The binder covered a largely helical surface of a DUF1904 domain-containing protein from Rhodobacterales. Leucines and a phenylalanine gave this surface a nonpolar center, bordered by glutamates from one helical stretch and lysines from another. Every structure and binding effect described here was predicted by computation, and none was measured.

Target sequence: MYGKILNLKFSNMEEAQLAASFFSENIGLKIAEFKIIGFNVFIGQKGDLNVSIKFENVPAIKNFETKYPEIIKGLRKSLVFKETVFLGVCAYTFEKEAAVTEN

Starting design, an 88-residue minibinder: RPPADRRPRRYRIGDLVFILLPPRDRRARVRVRRGRASATLRARTPRDIEGMLAVLASAAARASDEGSDRLLTELFAAIRRRARRLAQ

Here is the predicted structure of the unmutated complex.
């Protein structure tokens, strides 16, 4: 299990919120296509965004990396932000099962 | 070439207001506002315009109820018309 973490820094919170929506719609709706086994988007208070993506294996990471430049291009051309990337092996994981009910 | 799109056009989708701003430096500009906070997107080339529309569509999908598709279509048509005129 491998993790790819994207850290983006925007000028303000609204830009970060736009980017969060973008990642949710353009990666989150394509989990099967990318063989993603975990996906979280976190918005920081100073216009920071963290996108955490878990993959089962290296081929899935490599496939994602071939598609990512085109996916992010629209965001990169529309807004100014700094991007840093972390890639690593998952040493520990816990995901509480999400509730699928409302009262 | 006459500046045909001088007035901002406003499109309310959920808690967002999309504002088609007058062009500047031959770039189409769209402001996305939520309450007092806003961000402005800019694009010039047709390829960059489609990238900007993808960002706007994603924001609208997260913000909208199901009744907003017509407004989004009108907004995108307006943005594309402006981009085509700027390319001339």
């Amino acid at each position: 299990m491998y993790g790819k973490i994207l850290n983006l820094k925007f000028s303000n919170m609204e830009e970060a919120q736009l980017a969060a929506s973008f990642f949710s719609e353009n990666i989150g709706l394509k989990i099967a296509e990318f063989k993603i086994i975990g996906f979280n988007v976190f918005i920081g208070q100073k216009g920071d965004l963290n996108v955490s993506i878990k993959f089962e294996n290296v081929p899935a990471i490599k496939n994602f990396e071939t598609k990512y430049p085109e996916i992010i291009k629209g965001l990169r051309k529309s807004l100014v932000f700094k991007e840093t990337v972390f890639l690593g092996v998952c040493a520990y994981t816990f995901e509480k099962e999400a509730a699928v009910t409302e009262n | 070439r006459p500046p045909a799109d001088r007035r901002p056009r406003r499109y309310r989708i959920g808690d967002l207001v999309f504002i088609l701003l007058p062009p500047r430096d031959r770039r189409a500009r769209v402001r996305v506002r939520r309450g007092r906070a806003s961000a402005t997107l800019r694009a010039r080339t047709p390829r960059d315009i489609e990238g900007m529309l993808a960002v706007l569509a994603s924001a609208a999908a997260r913000a909208s109820d199901e009744g907003s598709d017509r407004l989004l279509t009108e907004l995108f048509a307006a943005i594309r018309r402006r981009a085509r005129r700027l390319a001339q």

From binder strands 3 and 4, Val32, Arg34 and Ala39 met the target between Glu14 and Leu18, while Leu41 lay against target Ser78 and Leu79. Binder helix 1 set Val55 against target Phe22 and Leu75, and Ser58 beside target Asn26. Each round introduced mutations into the working design, the best binder up to that point.

Round 1 combined p.Leu41Phe + p.Val55Met, and the variant ranked far worse. Both original side chains had rested on nonpolar target residues, Leu41 on Leu79 and Val55 on Phe22 and Leu75. The replacements were hydrophobic too, but larger. One may have crowded the interface, although the variant could not be placed reliably on the target and neither mutation was tested alone.

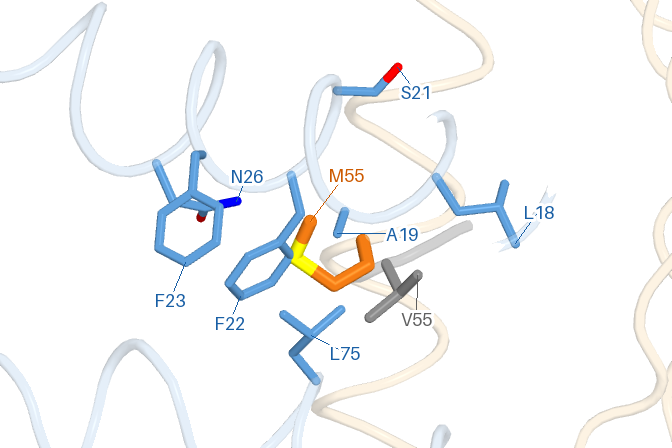
Binder p.Val55Met is overlaid on the earlier pose near target Phe22 and Leu75, with the old side chain gray, the new one orange and target residues blue. The close-ups each come from a single predicted structure, whose polar contacts are dashed; a bond that most other predictions lack is treated as absent in the text.

In round 2, p.Ala37Ile + p.Leu41Ile was predicted to destabilize the complex severely. On strand 4, Ala37 had only grazed target Glu14, whereas Leu41 had nestled against target Ser78 and Leu79. Isoleucine added bulk at the first site and moved the branch toward the backbone at the second. With no dependable model of the complex, the two effects remained unresolved.

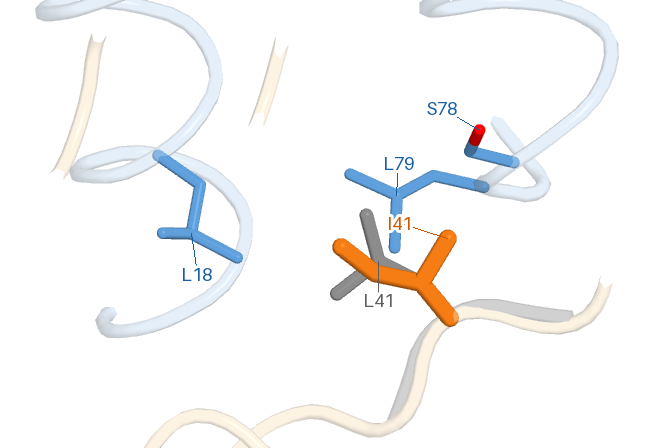
Binder p.Leu41Ile is superimposed on the earlier pose beside target Leu18, Ser78 and Leu79.

Round 3 tested p.Ala37Gly, which outperformed the starting design in silico. Glycine, like alanine, made only marginal contact with target Glu14, so the contacts did not explain the gain. Removing the methyl group may have let strand 4 adjust its backbone. Gly37 entered the working design.

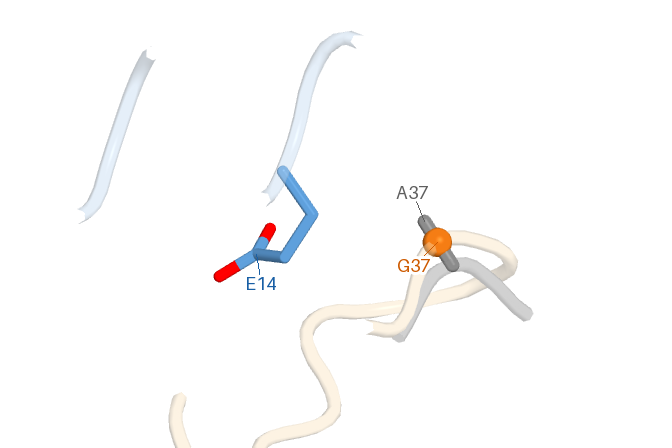
Binder p.Ala37Gly is shown next to target Glu14.

The mutation in round 4, p.Ala54Gln in helix 1, was predicted to stabilize the complex. Alanine had brushed target Phe22, and the longer glutamine lightly touched target Gly74 as well. Farther along the helix, binder Arg62 gained a salt bridge with target Glu25, suggesting that part of the benefit came from a small shift in how the helix sat. Gln54 was kept.

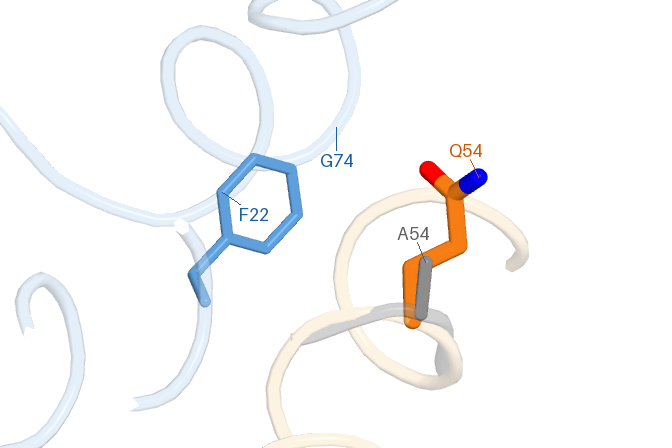
Binder p.Ala54Gln appears with target Phe22 and Gly74.

Round 5 introduced p.Leu41Phe + p.Arg47Asp + p.Asp48Gln and ranked better. Phe41 offered a broader nonpolar face to the same target residues that leucine had been contacting: Leu18, Ser78 and Leu79. In helix 1, Arg47, initially close to the like-charged target Lys73, by now had no consistent partner, whereas Asp47 lay against target Lys77. Gln48 gave up the salt bridge that Asp48 had made with that lysine, and binder Met52 lost a backbone hydrogen bond to target Ser78.

Fuller packing and an acidic residue at position 47 plausibly outweighed these losses, but no single mutation could be credited. All three were carried forward. The tolerance of Phe41 here also pointed to Met55 as the likelier problem in round 1.

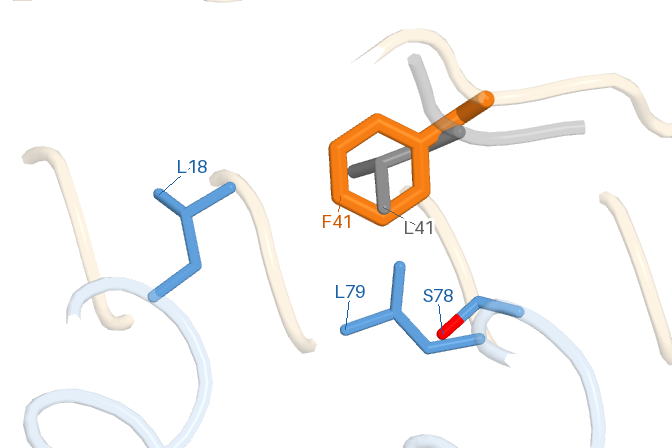
Binder p.Leu41Phe is shown among target Leu18, Ser78 and Leu79.

With p.Arg34Val + p.Met52Arg + p.Gln54Ala, round 6 underperformed in silico by a wide margin. In the working design, Arg34 had formed a salt bridge with target Glu14 and a hydrogen bond with Gln17, while Gln54 had settled onto target Phe22 and hydrogen-bonded to Asn26. Valine and alanine could supply none of those polar bonds. Arg52 also added positive charge where methionine had skimmed target Gly74 and Ser78, near the lysines. Any of these might have mattered, but no credible bound arrangement emerged.

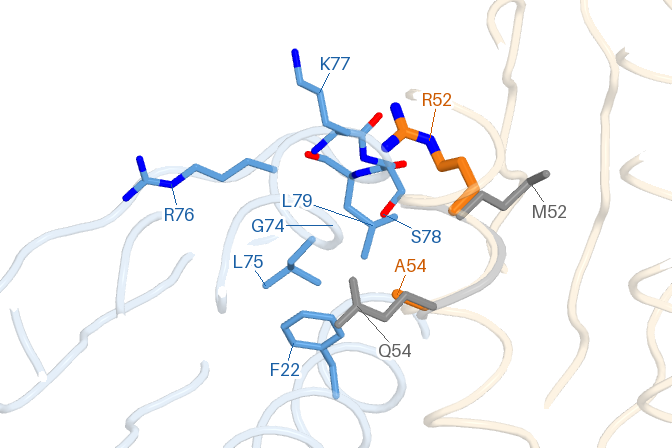
Binder p.Met52Arg + p.Gln54Ala is overlaid on the earlier pose near target Phe22, Gly74, Lys77 and Ser78.

Round 7 altered helix 1 with p.Gln48Asp + p.Val55Ala + p.Ser58Glu, and the result ranked far worse. Asp48, near target Lys77, had been tolerated before, which made the other mutations stronger suspects. Alanine offered less surface than Val55 to target Phe22 and Leu75, and glutamate put a long, acidic chain where Ser58 had touched target Glu25. The variant's position on the target was too uncertain to check either idea.

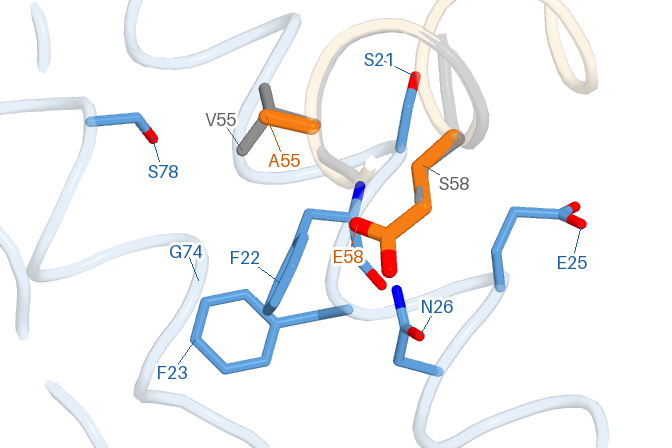
Binder p.Val55Ala + p.Ser58Glu is laid over the earlier pose beside target Phe22, Glu25 and Asn26.

Round 8 tried p.Ser58Ala and left the ranking essentially unchanged. Alanine still fitted against target Phe22 and Glu25 but lacked the hydroxyl that had bonded to target Asn26. Binder Gln54 also lost its contacts with target Phe22 and Asn26, as did binder Ala39 with target Glu15. The serine hydrogen bond therefore seemed dispensable when the side chain stayed small. The working design retained Ser58.

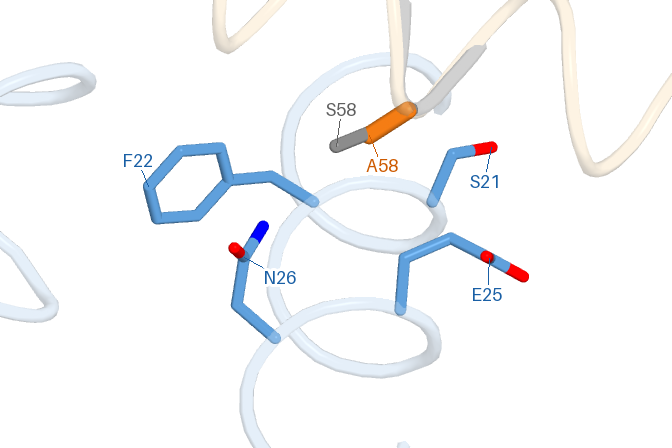
Binder p.Ser58Ala is shown with target Ser21, Phe22, Glu25 and Asn26.

For round 9, p.Ala39Arg + p.Phe41Leu + p.Gly51Phe was predicted to destabilize the complex greatly. Leu41 had served in earlier designs, but the other mutations put very large side chains in place of very small ones. Ala39 had sat against target Glu14 and Glu15, and Gly51, in helix 1, had just reached target Gly74 and Ser78. Crowding was a reasonable inference, even with arginine's complementary charge, though no trustworthy pose was obtained.

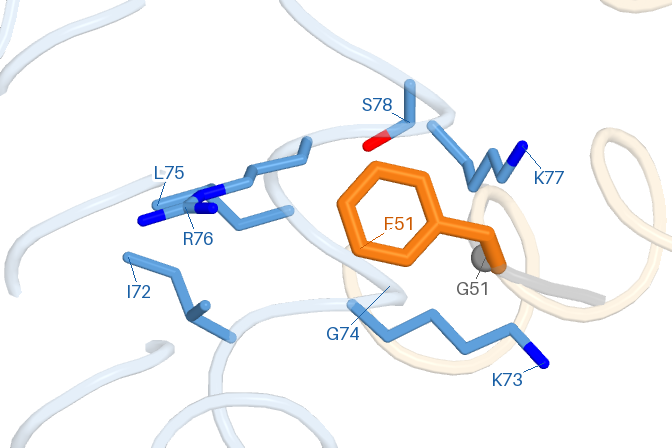
Binder p.Gly51Phe is superimposed on the earlier pose along target residues Ile72 to Ser78.

Round 10 made the single mutation p.Ser58Asn, which ranked far worse. Serine had been tucked against target Phe22 and Glu25 while bonding to Asn26. Asparagine can also form hydrogen bonds, yet this variant found no well-defined seat on the target. Its amide probably needed more room than the site allowed.

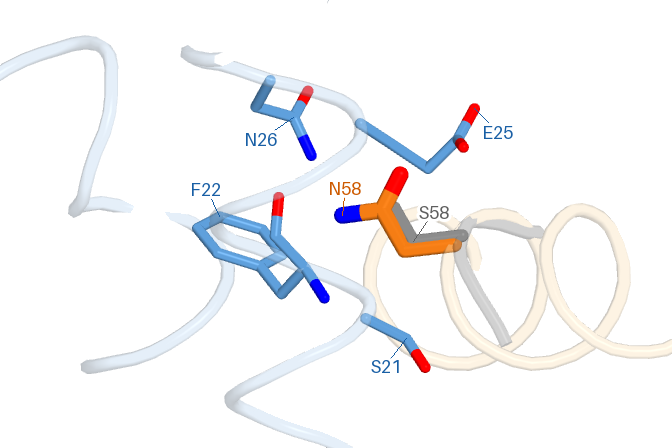
Binder p.Ser58Asn is overlaid on the earlier pose among target Ser21, Phe22, Glu25 and Asn26.

In round 11, p.Ser58Lys heavily underperformed the working design in silico. Lysine might in principle have paired with target Glu25, one of serine's neighbors, but the complex could not be modeled with confidence. Taken with the alanine and asparagine results, this suggested that size mattered more than charge at binder position 58.

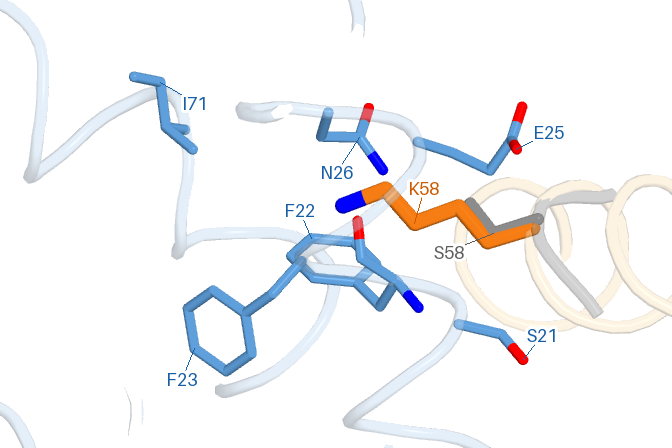
Binder p.Ser58Lys is laid over the earlier pose near target Phe22, Glu25, Asn26 and Ile71.

Round 12 paired p.Arg34Met + p.Ser64Gly, a combination predicted to stabilize the complex. On strand 3, Met34 exchanged arginine's polar bonds to target Glu14 and Gln17 for packing against Glu14 and Leu18. Binder Ser38 lost a backbone hydrogen bond to target Asn12, and loop position 64 had no lasting target contact before or after. Extra nonpolar cover for target Leu18 was a plausible explanation, although an effect of glycine on the loop could not be excluded. Both mutations joined the working design.

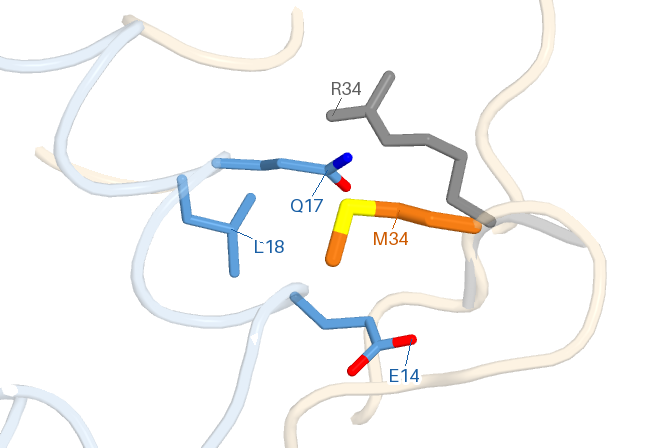
Binder p.Arg34Met appears beside target Glu14, Gln17 and Leu18.

The round 13 variant, p.Asp47Val + p.Ser58Asp, ranked far worse. By this stage binder Asp47 had a salt bridge with target Lys73 as well as its contact with Lys77, and valine removed the charge suited to both. Asp58 was larger than serine and could have been repelled by target Glu25. Either mutation might have been responsible, and the variant yielded no reliable interface to inspect.

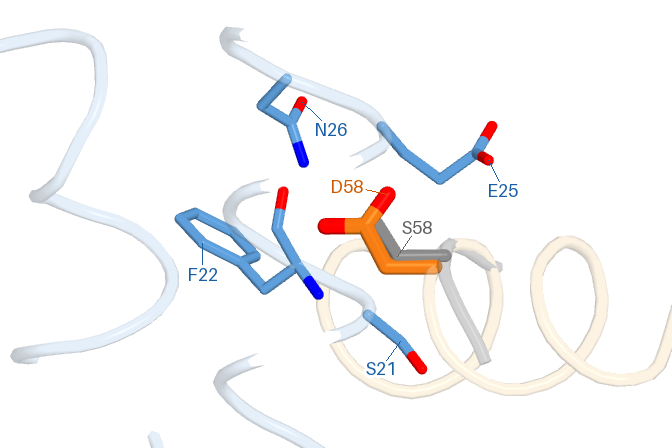
Binder p.Ser58Asp is superimposed on the earlier pose with target Ser21, Phe22, Glu25 and Asn26.

Round 14 brought in p.Phe41Asn + p.Arg62Leu and underperformed sharply in silico. Asn41 made a hydrogen bond to target Ser78 but surrendered the ring's packing against target Leu18 and Leu79. In helix 1, Leu62 kept contact with target Ser21 while losing Ser24 and Glu25. New contacts from binder Ala39 and Val55 to target Leu18, and from Val55 to target Ser78, did not compensate. The chemistry appeared mismatched at both sites, with a polar group facing leucines and a nonpolar one near a glutamate.

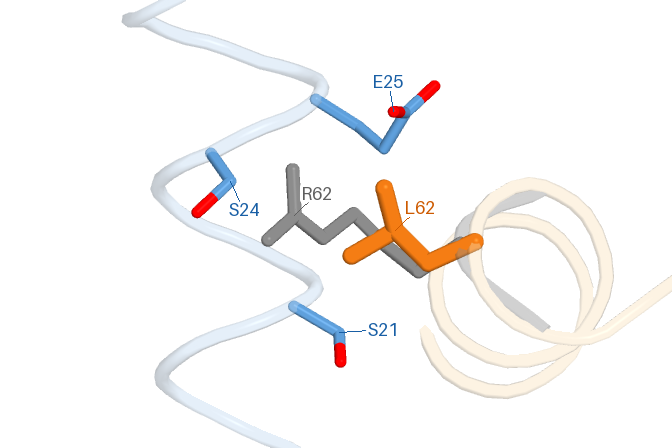
Binder p.Arg62Leu is shown with target Ser21, Ser24 and Glu25.

In round 15, p.Gln54Tyr was predicted to destabilize the complex substantially. Glutamine had both leaned on target Phe22 and hydrogen-bonded to target Asn26, whereas the tyrosine variant had no convincing placement. Since alanine had been workable here and glutamine better, the site seemed to accept a slender, flexible chain more readily than a broad, rigid ring.

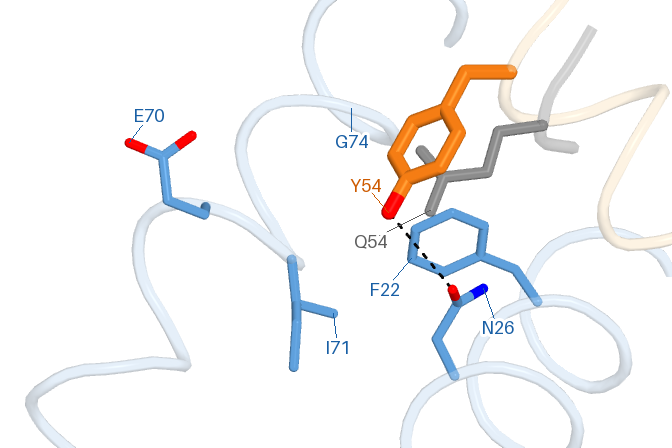
Binder p.Gln54Tyr appears near target Phe22, Asn26, Glu70, Ile71 and Gly74.

Round 16 combined p.Ser38Tyr + p.Val55Asn + p.Ala59Thr and ranked far worse. Ser38, on strand 4, had made glancing contact with target Asn12 and Glu14, as had Ala59, in helix 1, with target Leu18 and Ser21. Both were enlarged, while Asn55 put an amide where valine had covered target Phe22 and Leu75. Burying a polar group there would probably be costly, but the bound geometry was uncertain and the cause was not isolated.

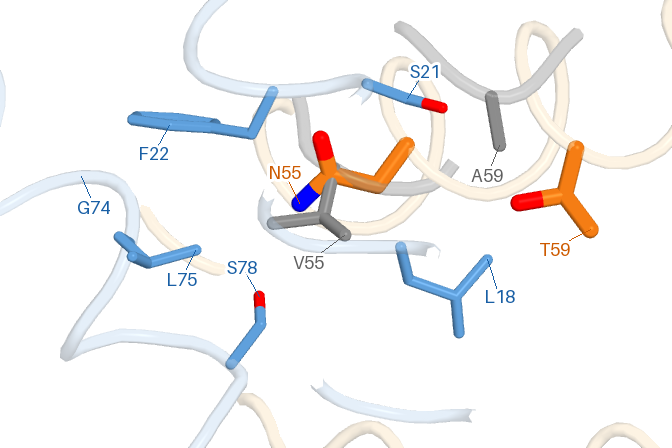
Binder p.Val55Asn + p.Ala59Thr is shown near target Leu18, Ser21, Phe22 and Leu75.

The best design overall came from round 12 and carried p.Arg34Met + p.Ala37Gly + p.Leu41Phe + p.Arg47Asp + p.Asp48Gln + p.Ala54Gln + p.Ser64Gly. It ranked far better than the start, with a confidently predicted interface.

Final sequence: RPPADRRPRRYRIGDLVFILLPPRDRRARVRVRMGRGSATFRARTPDQIEGMLQVLASAAARAGDEGSDRLLTELFAAIRRRARRLAQ

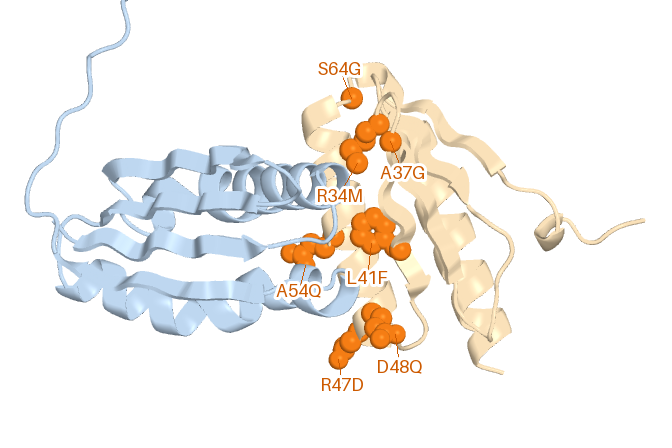
The whole final complex shows the target in pale blue and the binder in pale orange, with side chains that differ from the start as orange spheres.

For this target, the predictions favored nonpolar cover over the center: binder Val32, Met34 and Phe41 around target Leu18, Phe41 also on target Leu79, and Val55 on target Phe22 and Leu75. At the rim they favored complementary charge, with binder Asp47 near target Lys73 and Lys77 and binder Arg62 near target Glu25. Only Gly37 and the flexible, polar Gln54 improved the ranking as single mutations, and the other gains belonged to combinations.

The predictions also favored small residues at the close approaches, most clearly serine or alanine at binder position 58 and, more tentatively, Ala39 and Gly51. They argued directly against larger side chains at 58 and tyrosine at 54. On the weaker evidence of combined mutations, they also discouraged replacing Val55, making position 41 polar, or removing the charges at 47 and 62.